Q: The target is a START-like domain-containing protein from Flavobacteriales, or possibly one domain of it: MAEKQKFHIEYLLKASPEMLYQYVSTPSGLAEWFADSVQSKGNLFTFTWAGSEEKATLIARRRDSLVRFRWEADENDKYFFEIKVEQDELTGDVSLVVTDFAYPEETSDARQLWDNSVTNLRKVIGA

The starting binder is a nanobody: EVQLVESGGGLVQAGGSLRLSCAASGFTFSNAITYWYRQAPGKEREWVAAITSSGETFYADSVKGRFTISRDNSKNTVYLQMNSLKPEDTAVYYCNVRIMRNPSTYDEYWGQGTQVTVSS

This is the structural model for those sequences.
């Protein structure tokens, strides 16, 4: 396997863009749905799943719109994950657009994990 | 503790068949992506096949149509059925597992390997 491939997933959510941005951009928000616990120091975020820590750097943000992270293991590569909050100007529909990278053999599993995490988010925001 | 144990290697004539097994403890294969790799003497390790947590399968071009990866969840074991073996299939075969923790990261584990030798 030579390279990870970029992929996107869109999730329609019944929430305001401002509310969703808080859930994707803050340690306390991310800890509600994405990881078991989240700590940050500056732009360095530490995510914990089942006692195992994973560090990522917040490499881009736009208020009420997006956050982009790079895992420590990917520090010297072009890979990242990004969570973008979008609102359709015509319908008012609000969505999360996830961008991530995975090897082709792993994309199905990666999509399932994102689906599981967003299911948790839906529960938290008042499904 | 995660452990992977390969078995089923040996000496076989060209055109013959072997079935490799990778038995796991400390996790279940249905939660993991399992790979077979091989390494011939003096060569770099190369990917051979993969089976996803949902059971999708992928193969390197060099083995497609001859090798079949499969999983038996009741025995927590992944298999590599190798048919129509050729001398160039001679290598140490390794079981490799990736257990996804979140959409972007995984734990990785390797077995010790099992030797396959294909004679002409």
């Amino acid at each position: 396997m030579a390279e990870k491939q970029k992929f996107h997933i869109e999730y329609l959510l019944k929430a305001s863009p401002e509310m969703l941005y808080q859930y994707v951009s803050t340690p306390s928000g991310l800890a509600e749905w994405f990881a078991d616990s989240v700590q940050s120091k500056g732009n360095l975020f530490t995510f914990t799943w089942a006692g195992s820590e994973e560090k990522a750097t917040l490499i881009a943000r736009r208020r009420d719109s997006l956050v982009r992270f790079r895992w420590e293991a990917d520090e010297n590569d072009k890979y990242f994950f990004e969570i973008k909050v979008e609102q359709d100007e015509l319908t008012g529909d609000v969505s999360l657009v996830v961008t991530d990278f995975a090897y082709p053999e792993e994309t199905s599993d990666a999509r399932q994990l994102w689906d599981n995490s967003v299911t948790n988010l839906r529960k938290v925001i008042g499904a | 503790e995660v452990q992977l144990v390969e078995s089923g290697g040996g000496l076989v004539q060209a055109g013959g068949s072997l079935r490799l097994s990778c038995a796991a403890s400390g996790f279940t294969f249905s939660n993991a992506i399992t790979y077979w790799y091989r390494q011939a003497p003096g060569k770099e390790r190369e990917w051979v096949a993969a089976i996803t947590s949902s059971g999708e399968t992928f193969y390197a071009d060099s083995v497609k149509g001859r090798f079949t990866i499969s999983r038996d969840n009741s025995k927590n074991t992944v298999y590599l059925q190798m048919n129509s073996l050729k001398p160039e299939d001679t290598a140490v075969y390794y079981c490799n597992v990736r257990i996804m923790r979140n959409p972007s990261t995984y734990d990785e584990y390797w077995g010790q390997g099992t030797q396959v030798t294909v004679s002409s």

Where do they meet?

A: Numbering each chain sequentially, the site includes an acidic target helix bearing E105, E106, S108, D109 and L113, and a largely aromatic patch of F34, W49, A50, E54 and W71. All three nanobody CDR loops touch the helix, and CDR3 also reaches the patch. Every structure and outcome here is computed, with no experiment behind it.

Q: What does the binder substitution Y35I do in CDR1?

A: It is predicted to improve binding, so this variant becomes the parent, the design later trials build on. Binder Y35 rests against target M1, E105 and E106 and hydrogen bonds to E106, whereas isoleucine makes no steady contact. The benefit may be indirect: binder W47 and T52 now meet target E105. Meanwhile, binder S104 trades a hydrogen bond to target W71 for one to E54, and binder P103 leaves target W114.

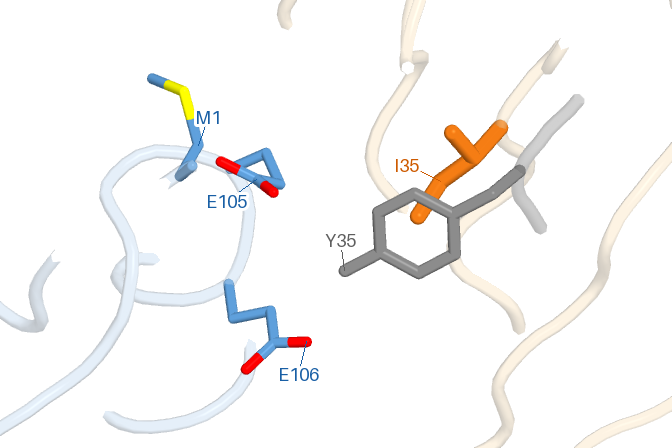
Y35I near target M1, E105 and E106, with the old side chain gray, the new one orange and target residues blue. Each close-up shows one of several predicted models, with close polar atoms joined by dashes; some don't hold up in repeat predictions, and the text doesn't count them.

Q: What about E56G and F58H in CDR2, with R101L and P103Y in CDR3?

A: These are expected to reduce affinity sharply, and no reliable pose emerges. In the parent, binder E56 hydrogen bonds to target S108, binder F58 covers target P104 and E105, and binder P103 fits against target F34 and W49. Disturbing any of these could be responsible.

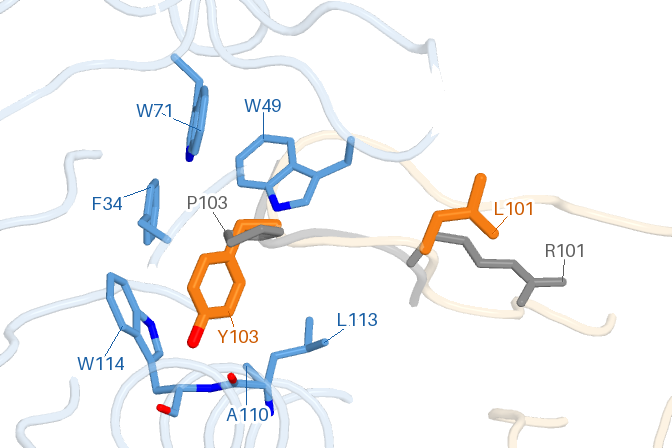
P103Y and R101L overlaid on the parent's pose, near target F34, W49 and L113.

Q: How do I33N, S54E, R101L and Y106K fare?

A: They are predicted to impair binding severely, leaving the nanobody's placement uncertain. Binder I33 in CDR1 lies against target E106 and D109, while the other replaced residues only graze the helix. Losing that nonpolar contact, or bringing glutamate near an acidic surface, may be costly.

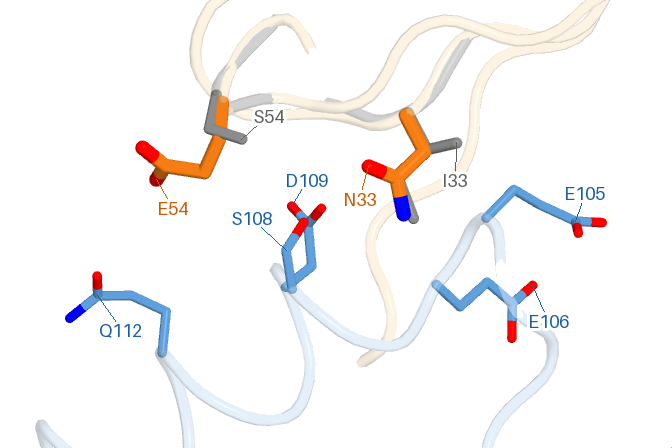
I33N and S54E superimposed on the parent's pose, beside target E106, S108 and D109.

Q: And I33T, M100F and R101P?

A: This set is expected to reduce affinity greatly, with no dependable bound structure. Binder I33 and M100 both contact target E106 and D109, and the methionine also reaches L113. The trial alters that shared surface while proline restricts the CDR3 backbone, so the cause is unresolved.

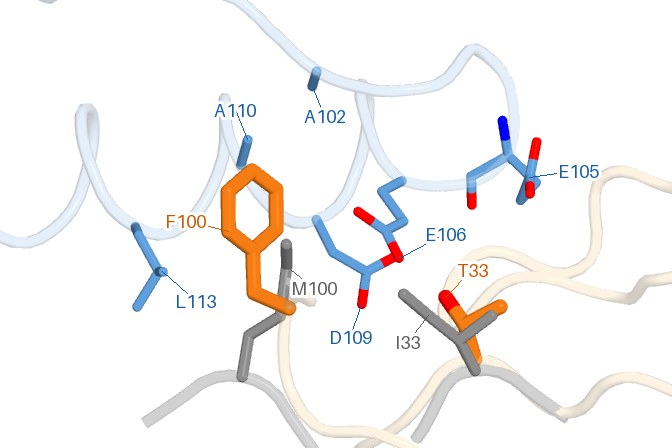
M100F and I33T placed on the parent's pose, with target E106, D109 and L113.

Q: What happens with F29V, I35Y, M100R and R101P?

A: The combination is predicted to impair binding heavily, and the pose becomes unreliable. Binder F29 and I35 have no steady target contacts, which points tentatively to CDR3. Arginine might seem suited to the acidic helix, but it may not reproduce methionine's packing, and proline may distort the loop.

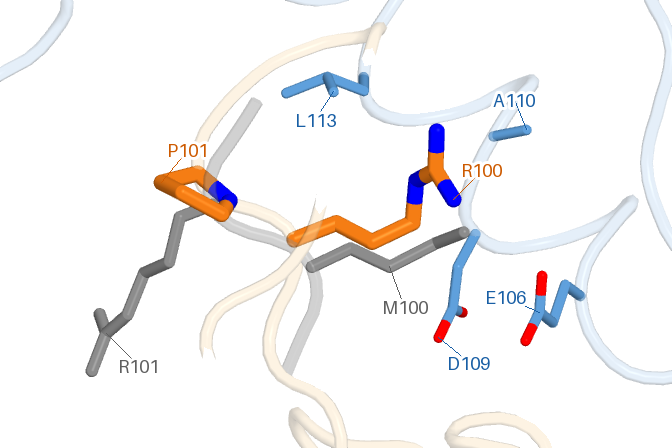
M100R and R101P beside target E106, D109, A110 and L113.

Q: Suppose the substitutions are I33H, S54T, N102V and P103W?

A: They are expected to reduce affinity steeply, and no convincing complex forms. In the parent, binder N102 and P103 sit against target W49, with the proline also touching F34. Tryptophan is much bulkier and lacks proline's backbone constraint, so it may spoil this fit, though histidine at the helix could matter too.

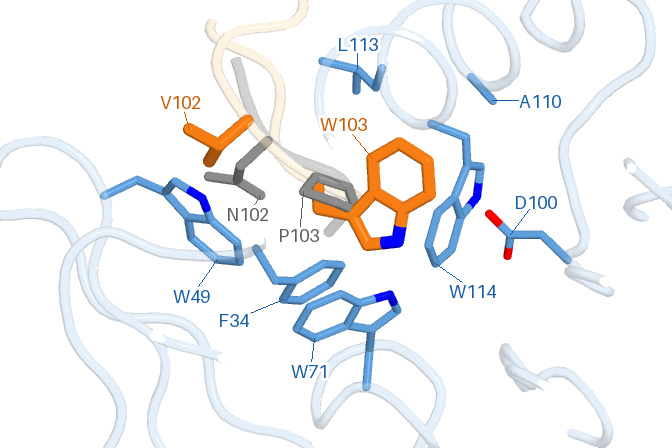
P103W and N102V among target F34, W49, W71 and L113.

Q: What comes of I33K, S54A, R101F and P103I?

A: This trial is predicted to impair binding badly, with no trustworthy pose. Binder S54 and R101 only brush the target, so the likelier causes are replacing I33 at the helix and P103 at the aromatic patch. A positive charge near target E106 and D109 evidently does not rescue the set.

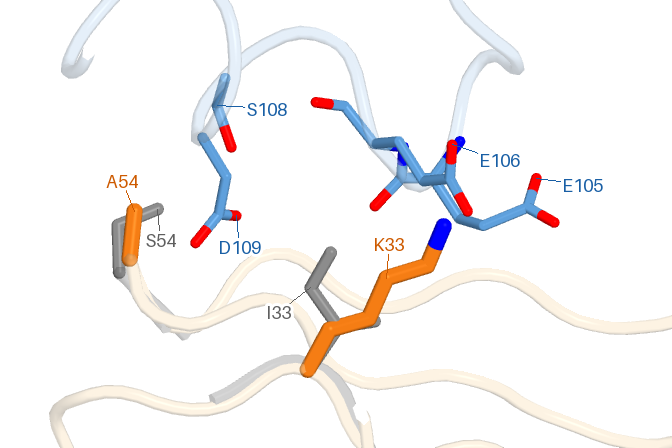
I33K and S54A overlaid on the parent's pose, near target E105, E106, S108 and D109.

Q: What does T52I do alone, in CDR2?

A: By itself it is expected to reduce affinity drastically, leaving no settled pose. Binder T52 lies against target E105. Isoleucine replaces its hydroxyl with a larger, nonpolar group, which suggests that this spot has little room or tolerates added hydrocarbon poorly.

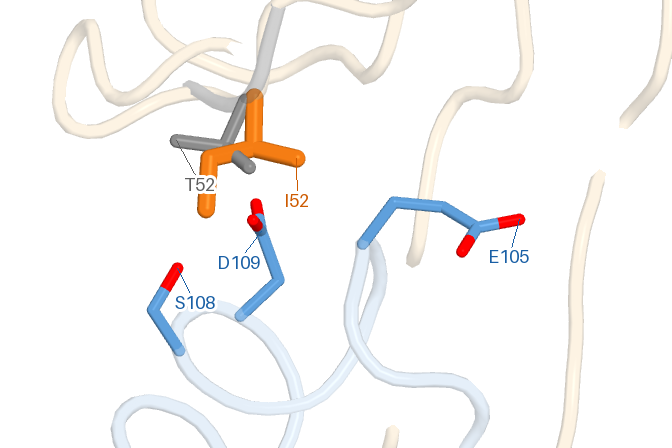
T52I superimposed on the parent's pose, with target E105, S108 and D109.

Q: How about I35V, T52G, S54L and N102Y?

A: Together they are predicted to improve binding, and all pass into the new parent. Binder L54 packs against target S108, which serine only grazes, and binder Y102 extends from target W49 to A50. The smaller binder V35 and G52 lightly touch target E105, which gains packing from binder I33 and a salt bridge from binder R98. Binder W47 reaches target M1, while binder S104 loses target E54. More room around E105 and broader coverage nearby may both help, but no substitution is isolated.

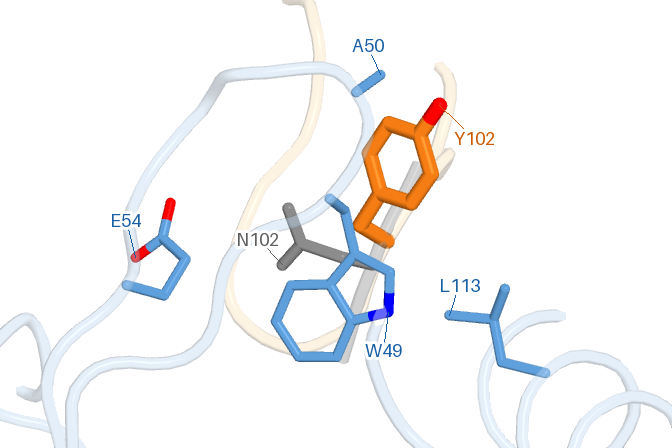
N102Y beside target W49, A50, E54 and L113.

Q: What if L54S restores the serine?

A: Predicted binding is about the same, and the parent keeps leucine. Contact with target S108 becomes faint, and binder E56 loses its hydrogen bond to that residue. Leucine therefore seems unnecessary for the preceding gain.

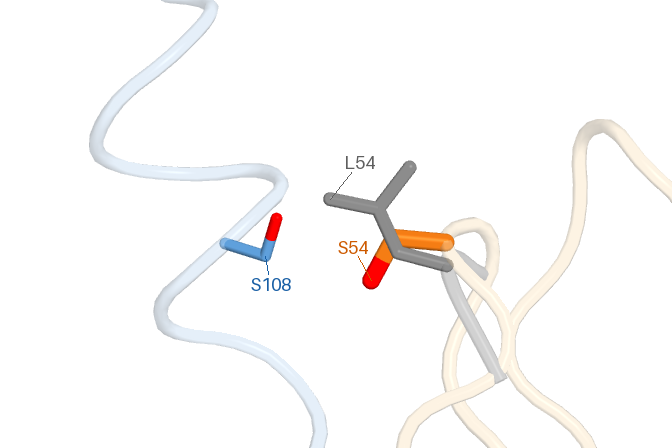
L54S next to target S108.

Q: And I33Y, E56L, R101I and Y102V?

A: These are expected to reduce affinity markedly, with no credible placement on the target. Binder I33 nestles against target E105, E106 and D109, where tyrosine may be too large. Valine also offers target W49 and A50 less surface than binder Y102 does, and leucine cannot replace binder E56's side-chain hydrogen bonding at target S108.

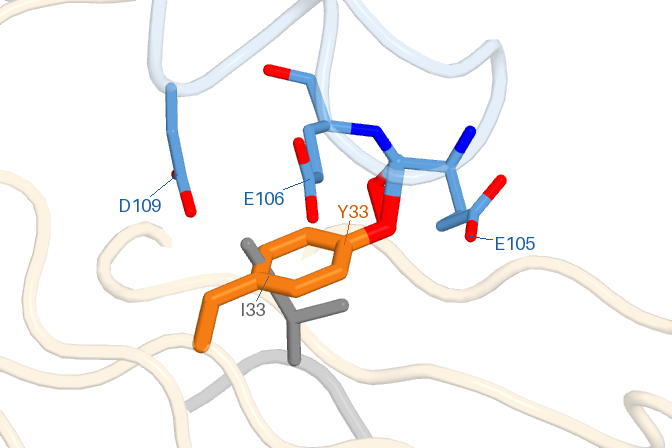
I33Y against target E105, E106 and D109.

Q: What follows from I33V, M100F and S104G?

A: They are expected to enhance affinity, and this variant becomes the parent. Binder V33 keeps target E105 and E106 but gives up D109; binder F100 keeps target E106 and D109 but gives up A110. Where binder S104 packs against target W71, glycine only skims W71 and E54. Binder E56's hydrogen bond to target S108 and binder R98's salt bridge to target E105 also disappear, so the contacts do not explain the gain. M100F also occurs in an unfavorable set, showing why a group's outcome cannot be assigned to each member.

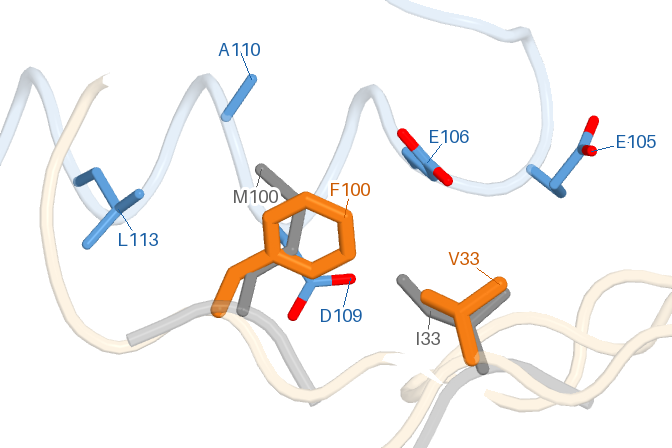
M100F and I33V with target E105, E106, D109, A110 and L113.

Q: What is the effect of S53I, F58H, F100R and R101G?

A: They are predicted to impair binding severely, and the pose is no longer reliable. Isoleucine lacks the hydroxyl of binder S53, a hydrogen-bonding partner of target D109. Binder F58 and F100 also give way to more polar side chains, which may undermine packing along the helix.

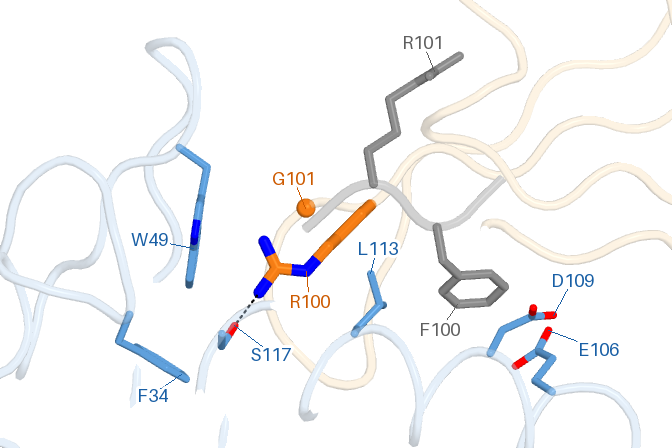
F100R and R101G near target F34, W49, E106, D109 and L113.

Q: How does L54K compare with the parent?

A: Expected affinity is essentially unchanged, so leucine stays. Lysine lies against target S108 just as leucine does. Together with the serine result, this suggests that binder position 54 is tolerant.

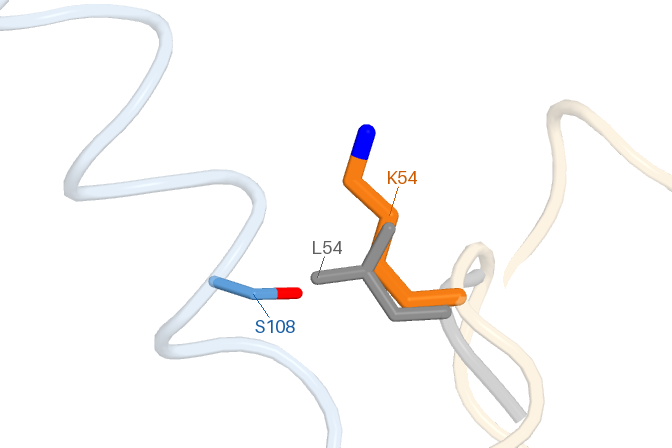
L54K next to target S108.

Q: And F100N?

A: This single substitution is predicted to impair binding greatly. Asparagine still touches target D109 and even hydrogen bonds to it, but loses phenylalanine's contact with target E106. A broad nonpolar surface, which methionine also supplies, appears to be worth more here than that hydrogen bond.

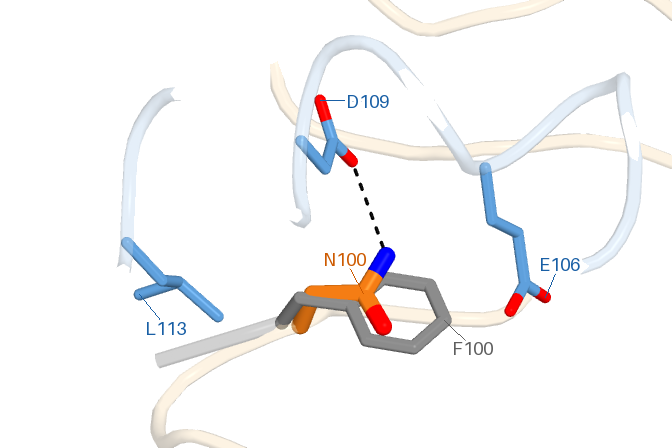
F100N beside target E106, D109 and L113.

Q: Which design is best overall?

A: The one carrying I33V, Y35V, T52G, S54L, M100F, N102Y and S104G. Its interface is confidently modelled, and these substitutions are predicted to improve binding greatly over the start.

Its sequence is: EVQLVESGGGLVQAGGSLRLSCAASGFTFSNAVTVWYRQAPGKEREWVAAIGSLGETFYADSVKGRFTISRDNSKNTVYLQMNSLKPEDTAVYYCNVRIFRYPGTYDEYWGQGTQVTVSS

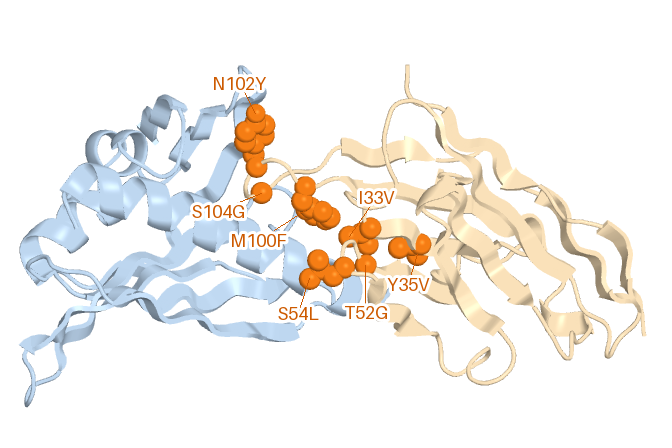
The whole final complex, with the target pale blue, the binder pale orange and side chains that differ from the start as orange spheres.

Q: What does this target want from a binder?

A: The predictions favor nonpolar packing along the acidic helix, supported by well-placed polar partners. That means compact aliphatic residues at binder 33 and 35, a small residue at 52 and a large hydrophobic one at 100. Binder W47, A50 and F58 surround target E105, binder S53 hydrogen bonds to target D109, and binder R98 forms a salt bridge with target E106. At the aromatic patch, the favored design sets binder Y102 against target W49 and A50, binder P103 against target F34, W49 and W71, and binder T105 against target E54. Binder position 54 can vary.

The clearest things to avoid are isoleucine at binder 52 and asparagine at 100, each unfavorable alone. The predictions also disfavor sets that replace binder F58, R101 or P103, or put polar or bulky residues at 33, although those substitutions never appear singly.